The target was a PPM-type phosphatase domain-containing protein from Frankia, possibly just one domain of it.

Target sequence: MTAGESAVPRPEGPLRTSAGILRLPKNAIDPIEDGAAASERTGRFAVADGASAGRDVHLWARALVHAYIRRPPPVQPTGTELRDWFHAVAQQWSATAPEAVGPSWLDDGPGAVTTAYATFLGLQLVRRPDGRTGWDAVAVGDCCLVRLGADAEITTFPLTGPEQFTDTPHLVPGSPAMIDGALRTGLRYLAGPLTAGDTLFLATDAVARWLLTLARDDPAGLRQVARTPRDELRAHLATQRGSGAVEKDDLTLLTLRVRAAPAGPSPA

Starting minibinder sequence: RKYDYFDRDSFDFDFDDDDDFKDDLKELIQQFLFEFEDFKDFDGFNVEQFLRDFLVMLKIFLQDYEDDRRQR

Every structure and binding change described here was predicted by computation, and none was observed in an experiment.

## Round 1: Positions 6 and 10

We begin with Phe6Asn + Ser10Ile, in a binder loop where neither original residue had steady contact with the target. Predicted affinity turned out about the same, so the starting design remained the running best. The binder shifted, but the new side chains found no partners either, which probably explains the indifference.

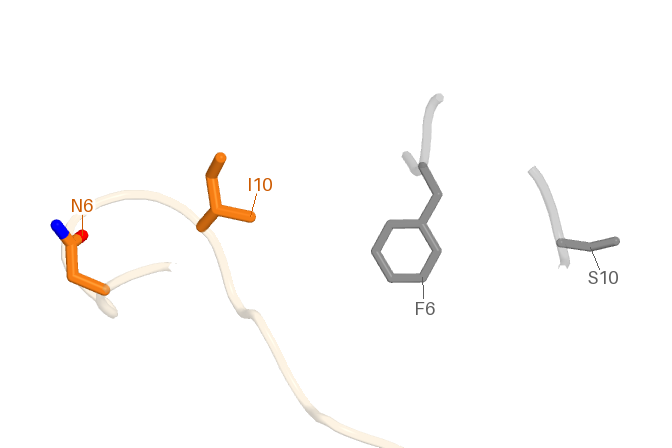
Phe6Asn + Ser10Ile, with the old binder overlaid on the new pose, old side chains gray, new ones orange, and no target residue (otherwise blue) near enough to draw. Each close-up shows one of several predicted models, with close polar atoms joined by dashes; the text goes by what most predictions agree on, which may be fewer bonds.

## Round 2: Positions 8, 9, 15 and 38

Next came Arg8Gln + Asp9Gly + Phe15Tyr + Asp38Tyr. Only Asp38, in the binder's first helix, had been engaged: it lay against the target's Arg23, formed a salt bridge with Arg230 and hydrogen-bonded through its backbone to Arg234.

My read of the prediction was a probable loss in affinity. Tyr38 still touched the target's Arg23 and Arg234, and Tyr15 reached its Thr42 and Arg44, but the salt bridge was gone. Removing a negative charge from among arginines was a plausible cost.

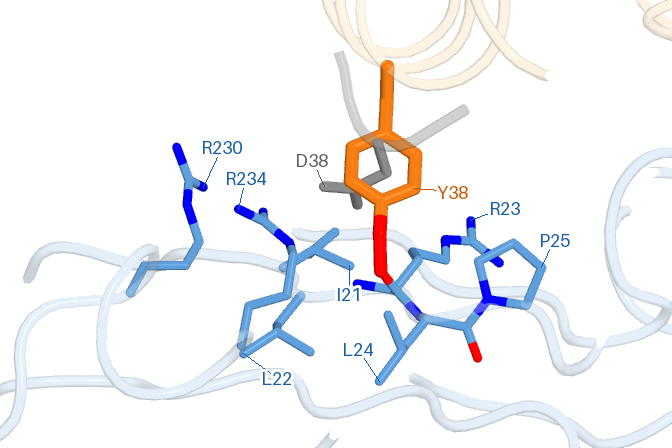
Asp38Tyr beside the target's Arg23, Arg230 and Arg234.

## Round 3: Positions 13, 16, 23 and 38

In Phe13Trp + Asp16Lys + Asp23Ser + Asp38Ser, the first two sites had no steady partners. The binder's Asp23 rested on the target's Arg41, and Asp38 faced the arginine cluster we just met.

With these replacements, the running best was predicted to remain the better binder. Ser23 kept its contact, whereas Ser38 held on to nothing. Suspicion again fell on losing Asp38, although the set also made the binder less negative elsewhere.

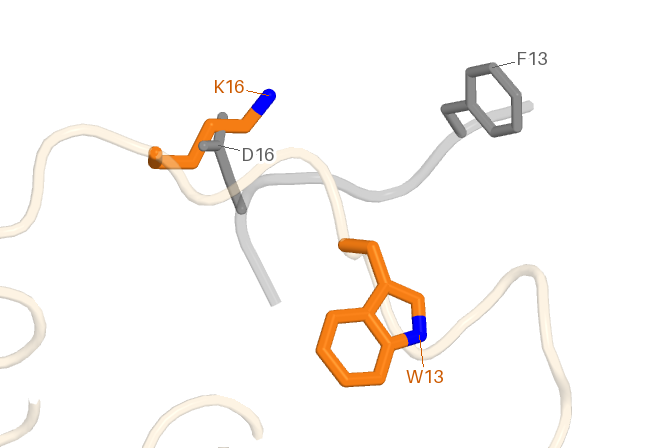
Phe13Trp + Asp16Lys, with the old binder overlaid on the new pose and no target residue within drawing range.

## Round 4: Positions 4, 14, 28 and 68

The set Asp4Phe + Asp14Glu + Leu28Glu + Asp68Tyr changed two idle loop residues and two interface residues. Leu28 sat against the target's His66, and Asp68, in the binder's second helix, paired with the target's Arg70 and Arg71.

The computed verdict was neutral for binding, and the set was dropped. Glu28 stayed against His66, hydrogen-bonded to it and bridged to Arg70, while Tyr68 merely leaned on Arg71. Charge pairing gained at one site may have offset that lost at the other.

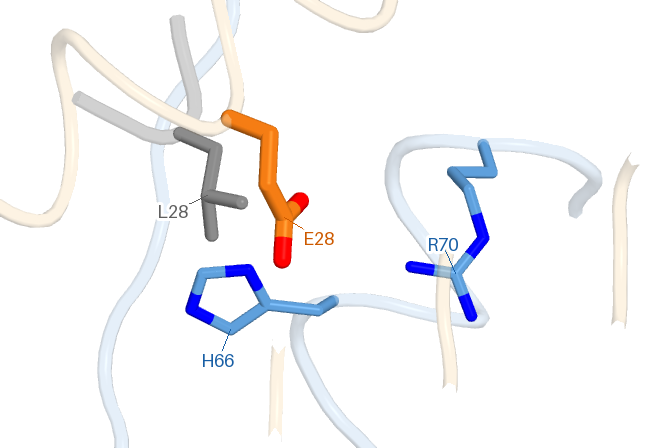
Leu28Glu with the target's His66 and Arg70.

## Round 5: Positions 31, 35, 38 and 52

Now consider Gln31Arg + Glu35Asp + Asp38Glu + Arg52Asn. Gln31 touched the target's Ala37 and hydrogen-bonded to its Ala36 backbone, Glu35 paired with its Arg23 and Arg62, and Asp38 with its Arg230. Arg52 engaged the target's Asp56 and Ser104.

The modelled complex appeared far less stable than the running best. Arg31 brought positive charge close to the target's Arg23, the shorter Asp35 no longer reached Arg62, and Asn52 lost the old partners. Glu38 still made salt bridges, so repulsion and lost reach seemed likelier culprits.

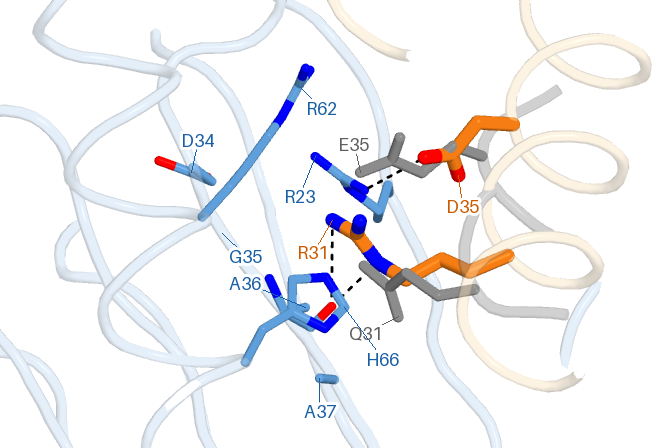
Gln31Arg + Glu35Asp near the target's Arg23, Ala36, Ala37 and Arg62.

## Round 6: Positions 27, 28, 32 and 68

Then came Glu27Asp + Leu28Thr + Phe32Met + Asp68Glu. Glu27 engaged the target's Ser39 and Arg41, Leu28 covered its His66, Phe32 grazed its Arg62 and His66, and Asp68 paired with its Arg70 and Arg71.

Predicted affinity came out much lower. Asp27 and Glu68 preserved their polar interactions, but Thr28 and Met32 only brushed His66. Threonine is short and branches close to the backbone, so it may have left that histidine poorly covered.

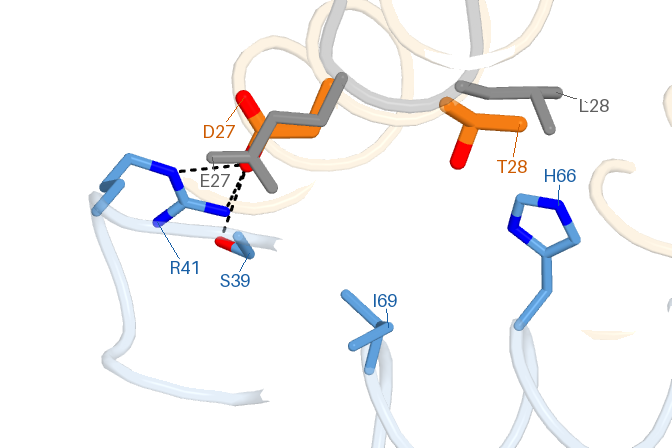
Glu27Asp + Leu28Thr with the target's Ser39, Arg41, His66 and Ile69.

## Round 7: Positions 8, 27, 44 and 68

With Arg8Phe + Glu27Ser + Gly44Ser + Asp68Ser, we return to Glu27 and Asp68, the binder acids facing the target's Arg41, Arg70 and Arg71. Arg8 had no steady partner, and loop residue Gly44 skimmed the target's Ala28.

I read this prediction as a probable large loss in affinity. No reliable binding arrangement emerged, so there were no contacts to inspect. Removing both acids may have been costly, as may restricting a flexible glycine.

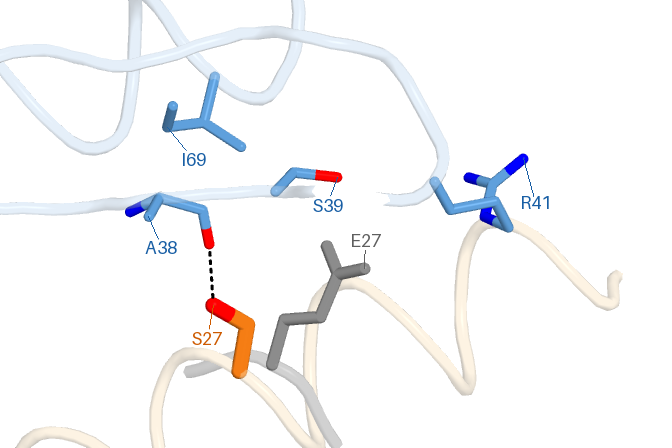
Glu27Ser near the target's Ala38, Ser39, Arg41 and Ile69.

## Round 8: Positions 23 and 68

Asp23Glu + Asp68Glu lengthened two binder acids, the first resting on the target's Arg41 and the second paired with its Arg70 and Arg71.

The variant was predicted to roughly match the running best, which stayed in place. Both glutamates kept the same partners, presumably because flexible arginines could accommodate the extra length. That also made Asp68Glu an unlikely cause of the loss in round 6.

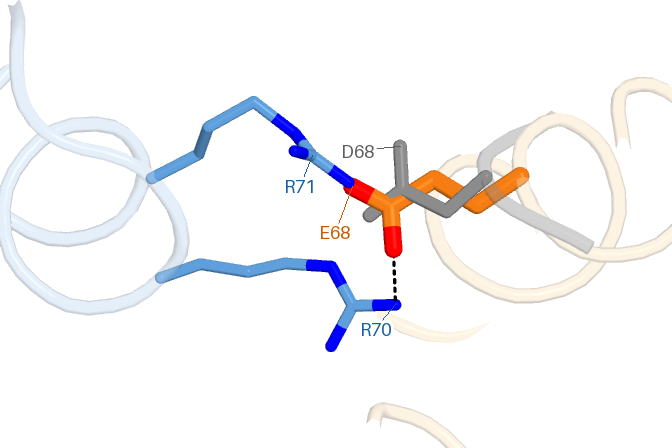
Asp68Glu with the target's Arg70 and Arg71.

## Round 9: Positions 24 and 31

Asp24Gln + Gln31Asn both lay in the first helix. Asp24 formed salt bridges with the target's Arg41 and Arg70, while Gln31 contacted its Ala37 and the Ala36 backbone.

The computed verdict was stabilizing for binding, and this became the running best. Gln24 only grazed the arginines, but Asn31 nestled against the target's Ala37 and His66 and hydrogen-bonded to its Ala38 backbone. The binder shifted, and its Asp38 gained a salt bridge to the target's Arg23. The shorter amide may have seated the helix better, though neither replacement was tried alone.

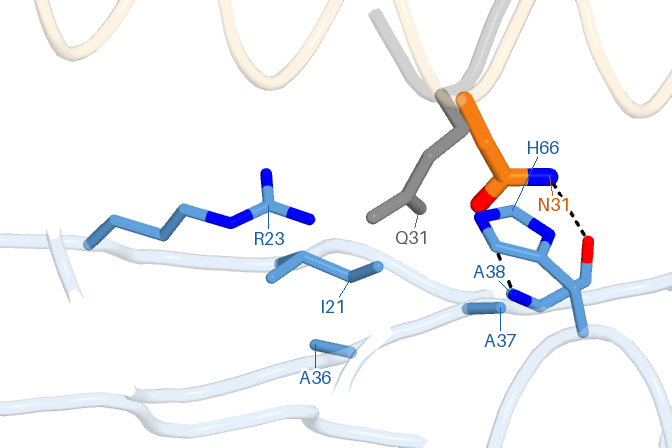
Gln31Asn beside the target's Ala36, Ala37, Ala38 and His66.

## Round 10: Positions 5 and 13

On that new background came Tyr5Phe + Phe13Leu, at binder loop sites without lasting target contact.

The modelled complex appeared about as stable as the running best, so neither was kept. Both sites stayed disengaged, which probably explains the result. Elsewhere, the binder's Phe42 picked up the target's Leu24 and Arg234, with no evident benefit.

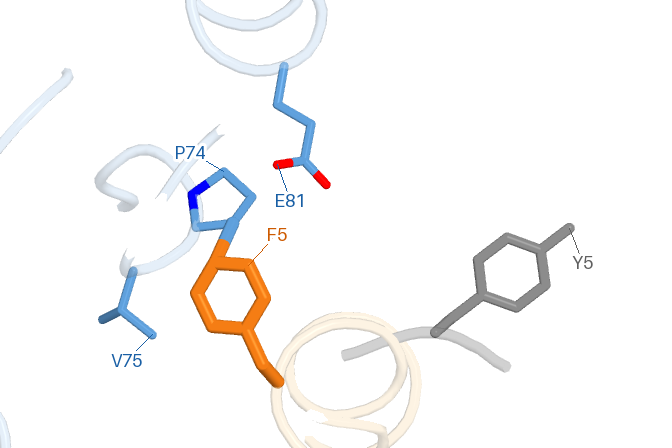
Tyr5Phe, with the old binder overlaid on the new pose, near the target's Pro74, Val75 and Glu81.

## Round 11: Positions 49 and 64

Gln49Tyr + Asp64His took us to the second helix. Gln49 scarcely reached the target's His58, whereas Asp64 formed salt bridges with its Arg70 and Arg71.

Affinity was predicted to be lower. Tyr49 found no steady partner. His64 hydrogen-bonded to the target's Arg70 and touched Gln92, but a mostly neutral histidine was probably a poor substitute for an acid there.

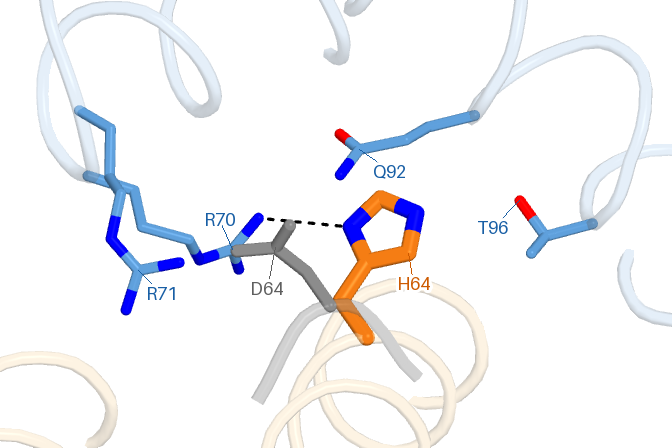
Asp64His among the target's Arg70, Arg71, Gln92 and Thr96.

## Round 12: Positions 28 and 38

Leu28Arg + Asp38Tyr revisited the binder leucine on the target's His66 and the aspartate among its Arg23, Arg230 and Arg234.

My reading was that predicted affinity probably fell sharply. The binder could not be placed with confidence. Arg28 would have introduced positive charge near the target's Arg70, where glutamate had found a partner, and Tyr38 would again have forfeited charge pairing.

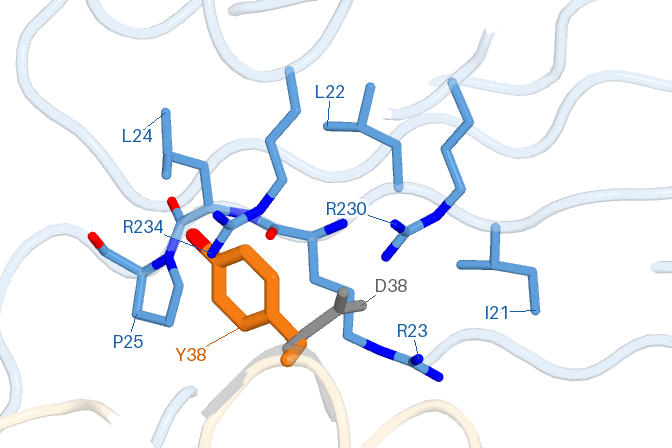
Asp38Tyr, overlaid on the earlier design's pose, near the target's Arg23, Arg230 and Arg234.

## Round 13: Positions 28 and 53

Leu28Ala + Asp53Asn changed one residue in each helix. Leu28 covered the target's His66, and Asp53 hydrogen-bonded to its His58 while resting against Leu59.

Here the running best was predicted to be by far the better binder, and the variant's placement was uncertain. Alanine, like threonine, may have been too short to cover His66, though the charge lost at position 53 could also have mattered.

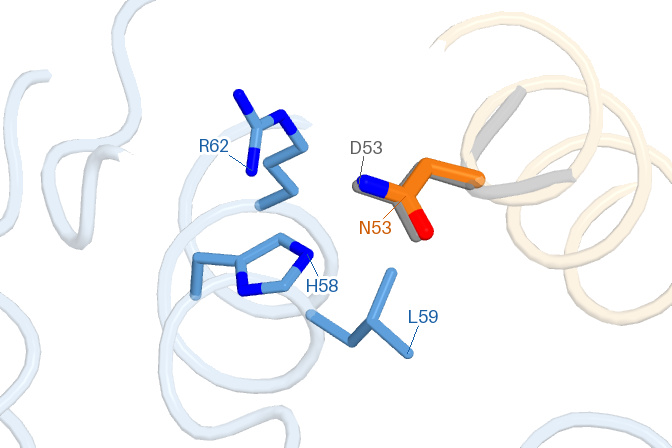
Asp53Asn with the target's His58, Leu59 and Arg62.

## Round 14: Positions 31, 53, 60 and 63

Next was Asn31Gln + Asp53Asn + Ile60Lys + Gln63Asn. Asn31 held the target's Ala38 backbone, and Asp53 its His58. Ile60 lay against the target's Trp93 and Thr96, and Gln63 against its Gln92 and Thr96.

The computed verdict was strongly destabilizing, with no dependable model of the complex. Putting charged lysine into a hydrophobic contact was a plausible cause, but the set also undid part of round 9 and repeated Asp53Asn.

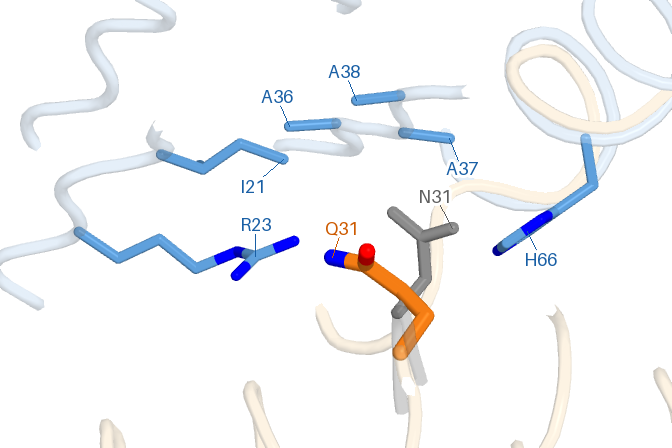
Asn31Gln, overlaid on the earlier design's pose, beside the target's Ala36, Ala37, Ala38 and His66.

## Round 15: Positions 35, 38, 45 and 64

In Glu35Phe + Asp38Thr + Phe45Ile + Asp64Trp, the three original acids paired with target arginines: Glu35 with Arg62, Asp38 with Arg23 and Arg230, and Asp64 with Arg70 and Arg71. Phe45 just skimmed the target's Ala28.

The predicted complex appeared much less stable, and its geometry was unresolved. Stripping acids from both helices probably left too little to complement this positive surface.

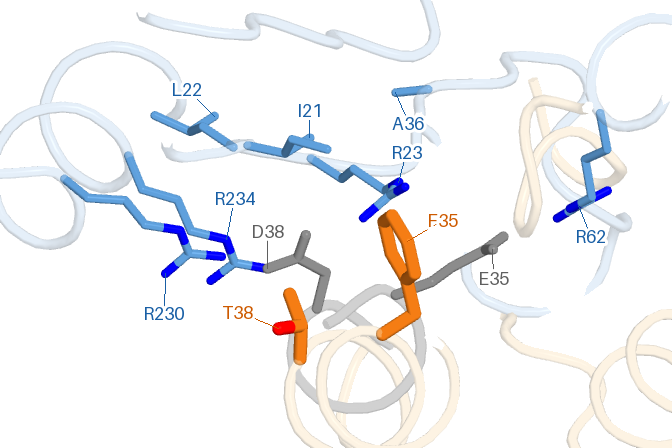
Glu35Phe + Asp38Thr, overlaid on the earlier design's pose, near the target's Arg23, Arg62, Arg230 and Arg234.

## Round 16: Positions 42, 53, 59 and 63

Then we had Phe42Tyr + Asp53Pro + Lys59Arg + Gln63Phe. On the target, Phe42 touched Pro25 and Ala28, Asp53 touched His58 and Leu59, Lys59 touched Ala100, and Gln63 touched Gln92 and Thr96.

Computed affinity turned out lower. Yet Tyr42 added a hydrogen bond to the target's Arg234, Arg59 added one to its Glu99 backbone, and Phe63 spread over Thr96, Glu99 and Ala100. Pro53 lost the target's His58 and may have strained the helix. Salt bridges from the binder's Asp38 to Arg23 and Asp64 to Arg71 also disappeared, perhaps outweighing the additions.

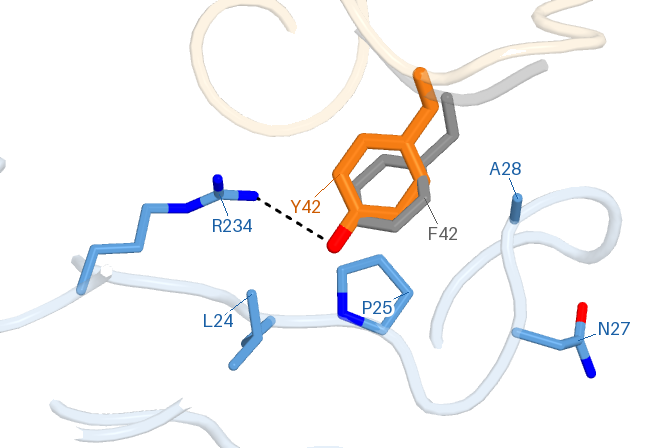
Phe42Tyr with the target's Pro25, Ala28 and Arg234.

## Round 17: Positions 5, 27, 34 and 52

In Tyr5Phe + Glu27Asp + Phe34Tyr + Arg52Lys, only Glu27 had been firmly engaged, with the target's Ser39 and Arg41. Phe34 brushed the target's Arg23, while Tyr5 and, by now, Arg52 had no steady partners.

My read of this prediction was a probable gain in affinity, and all four were carried into the running best. Asp27 retained the hydrogen bond and salt bridge, Tyr34 still only brushed Arg23, and Phe5 and Lys52 stayed free. The binder's Met57 gained contact with the target's His66, but these small differences did not clearly explain the gain.

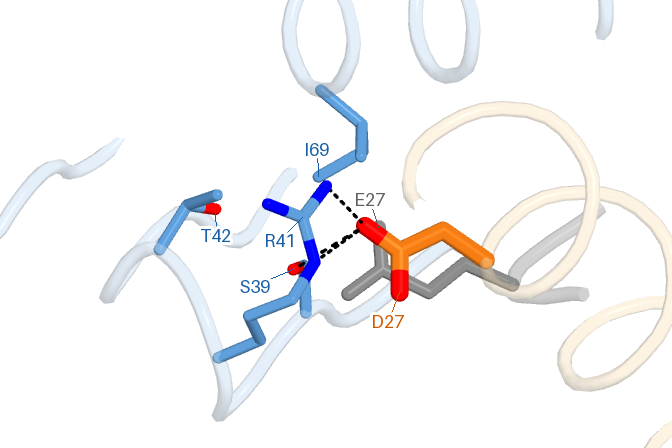
Glu27Asp with the target's Ser39, Arg41, Thr42 and Ile69.

## Round 18: Positions 32 and 49

Phe32Tyr + Gln49Glu changed one residue in each binder helix, neither then in steady contact with the target.

The variant was predicted to bind about as well as the running best and was not adopted. Glu49 stayed free. Tyr32 reached the target's His66 while the binder's Met57 let go of it, so one contact may simply have replaced another.

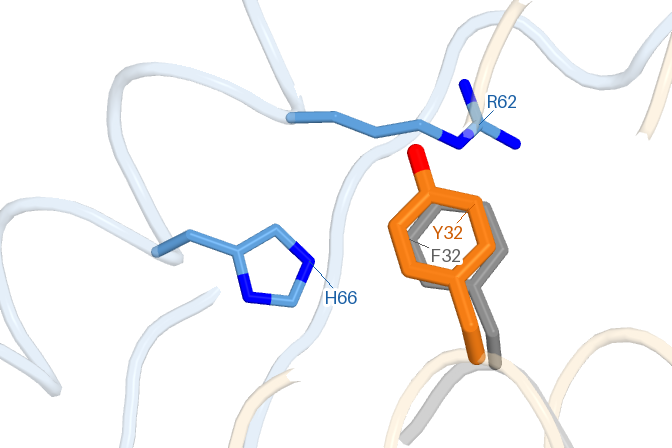
Phe32Tyr beside the target's Arg62 and His66.

## What the predictions favored

The overall best came from round 17 and carried Tyr5Phe + Asp24Gln + Glu27Asp + Gln31Asn + Phe34Tyr + Arg52Lys. It was predicted to bind far better than the starting design, with a confidently modelled interface.

Final sequence: RKYDFFDRDSFDFDFDDDDDFKDQLKDLIQNFLYEFEDFKDFDGFNVEQFLKDFLVMLKIFLQDYEDDRRQR

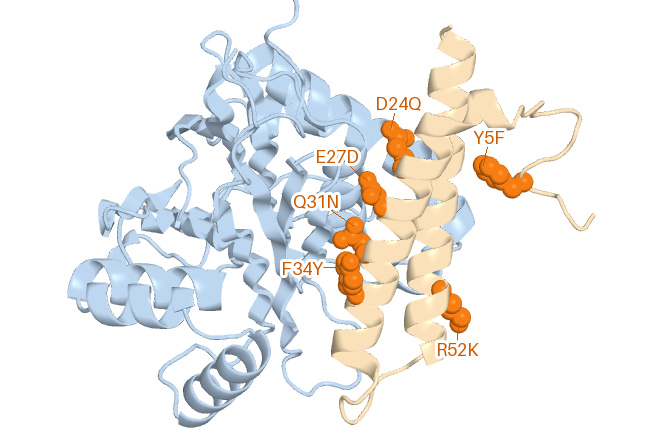
The final complex, with the target pale blue, the binder pale orange and side chains differing from the start as orange spheres.

The predictions favored well-placed binder acids facing the target's arginines: Asp27 at Arg41, Glu35 at Arg62, Asp38 among Arg23, Arg230 and Arg234, and Asp64 at Arg70 and Arg71. Every set that replaced Asp38 fared worse, even with glutamate, although it never changed alone. The binder's positions 24 and 68 could do without their charge in some combinations.

Between those acids, the models favored a short amide at binder position 31, reaching the target's Ala38 backbone, and a side chain at 28 long enough to cover its His66, with leucine retained and glutamate tolerated. Hydrophobic residues completed the interface: the binder's Phe39 and Phe42 at the target's Pro25, Val56 and Met57 at its Leu59, Ile60 at its Trp93, and Phe61 at its Arg70.

The choices to avoid, judging from combined replacements, were positive charge at binder positions 28, 31 or 60, small residues at 28, and giving up the acid at 38, 53 or 64. Changes confined to the binder's N-terminal loop made little predicted difference.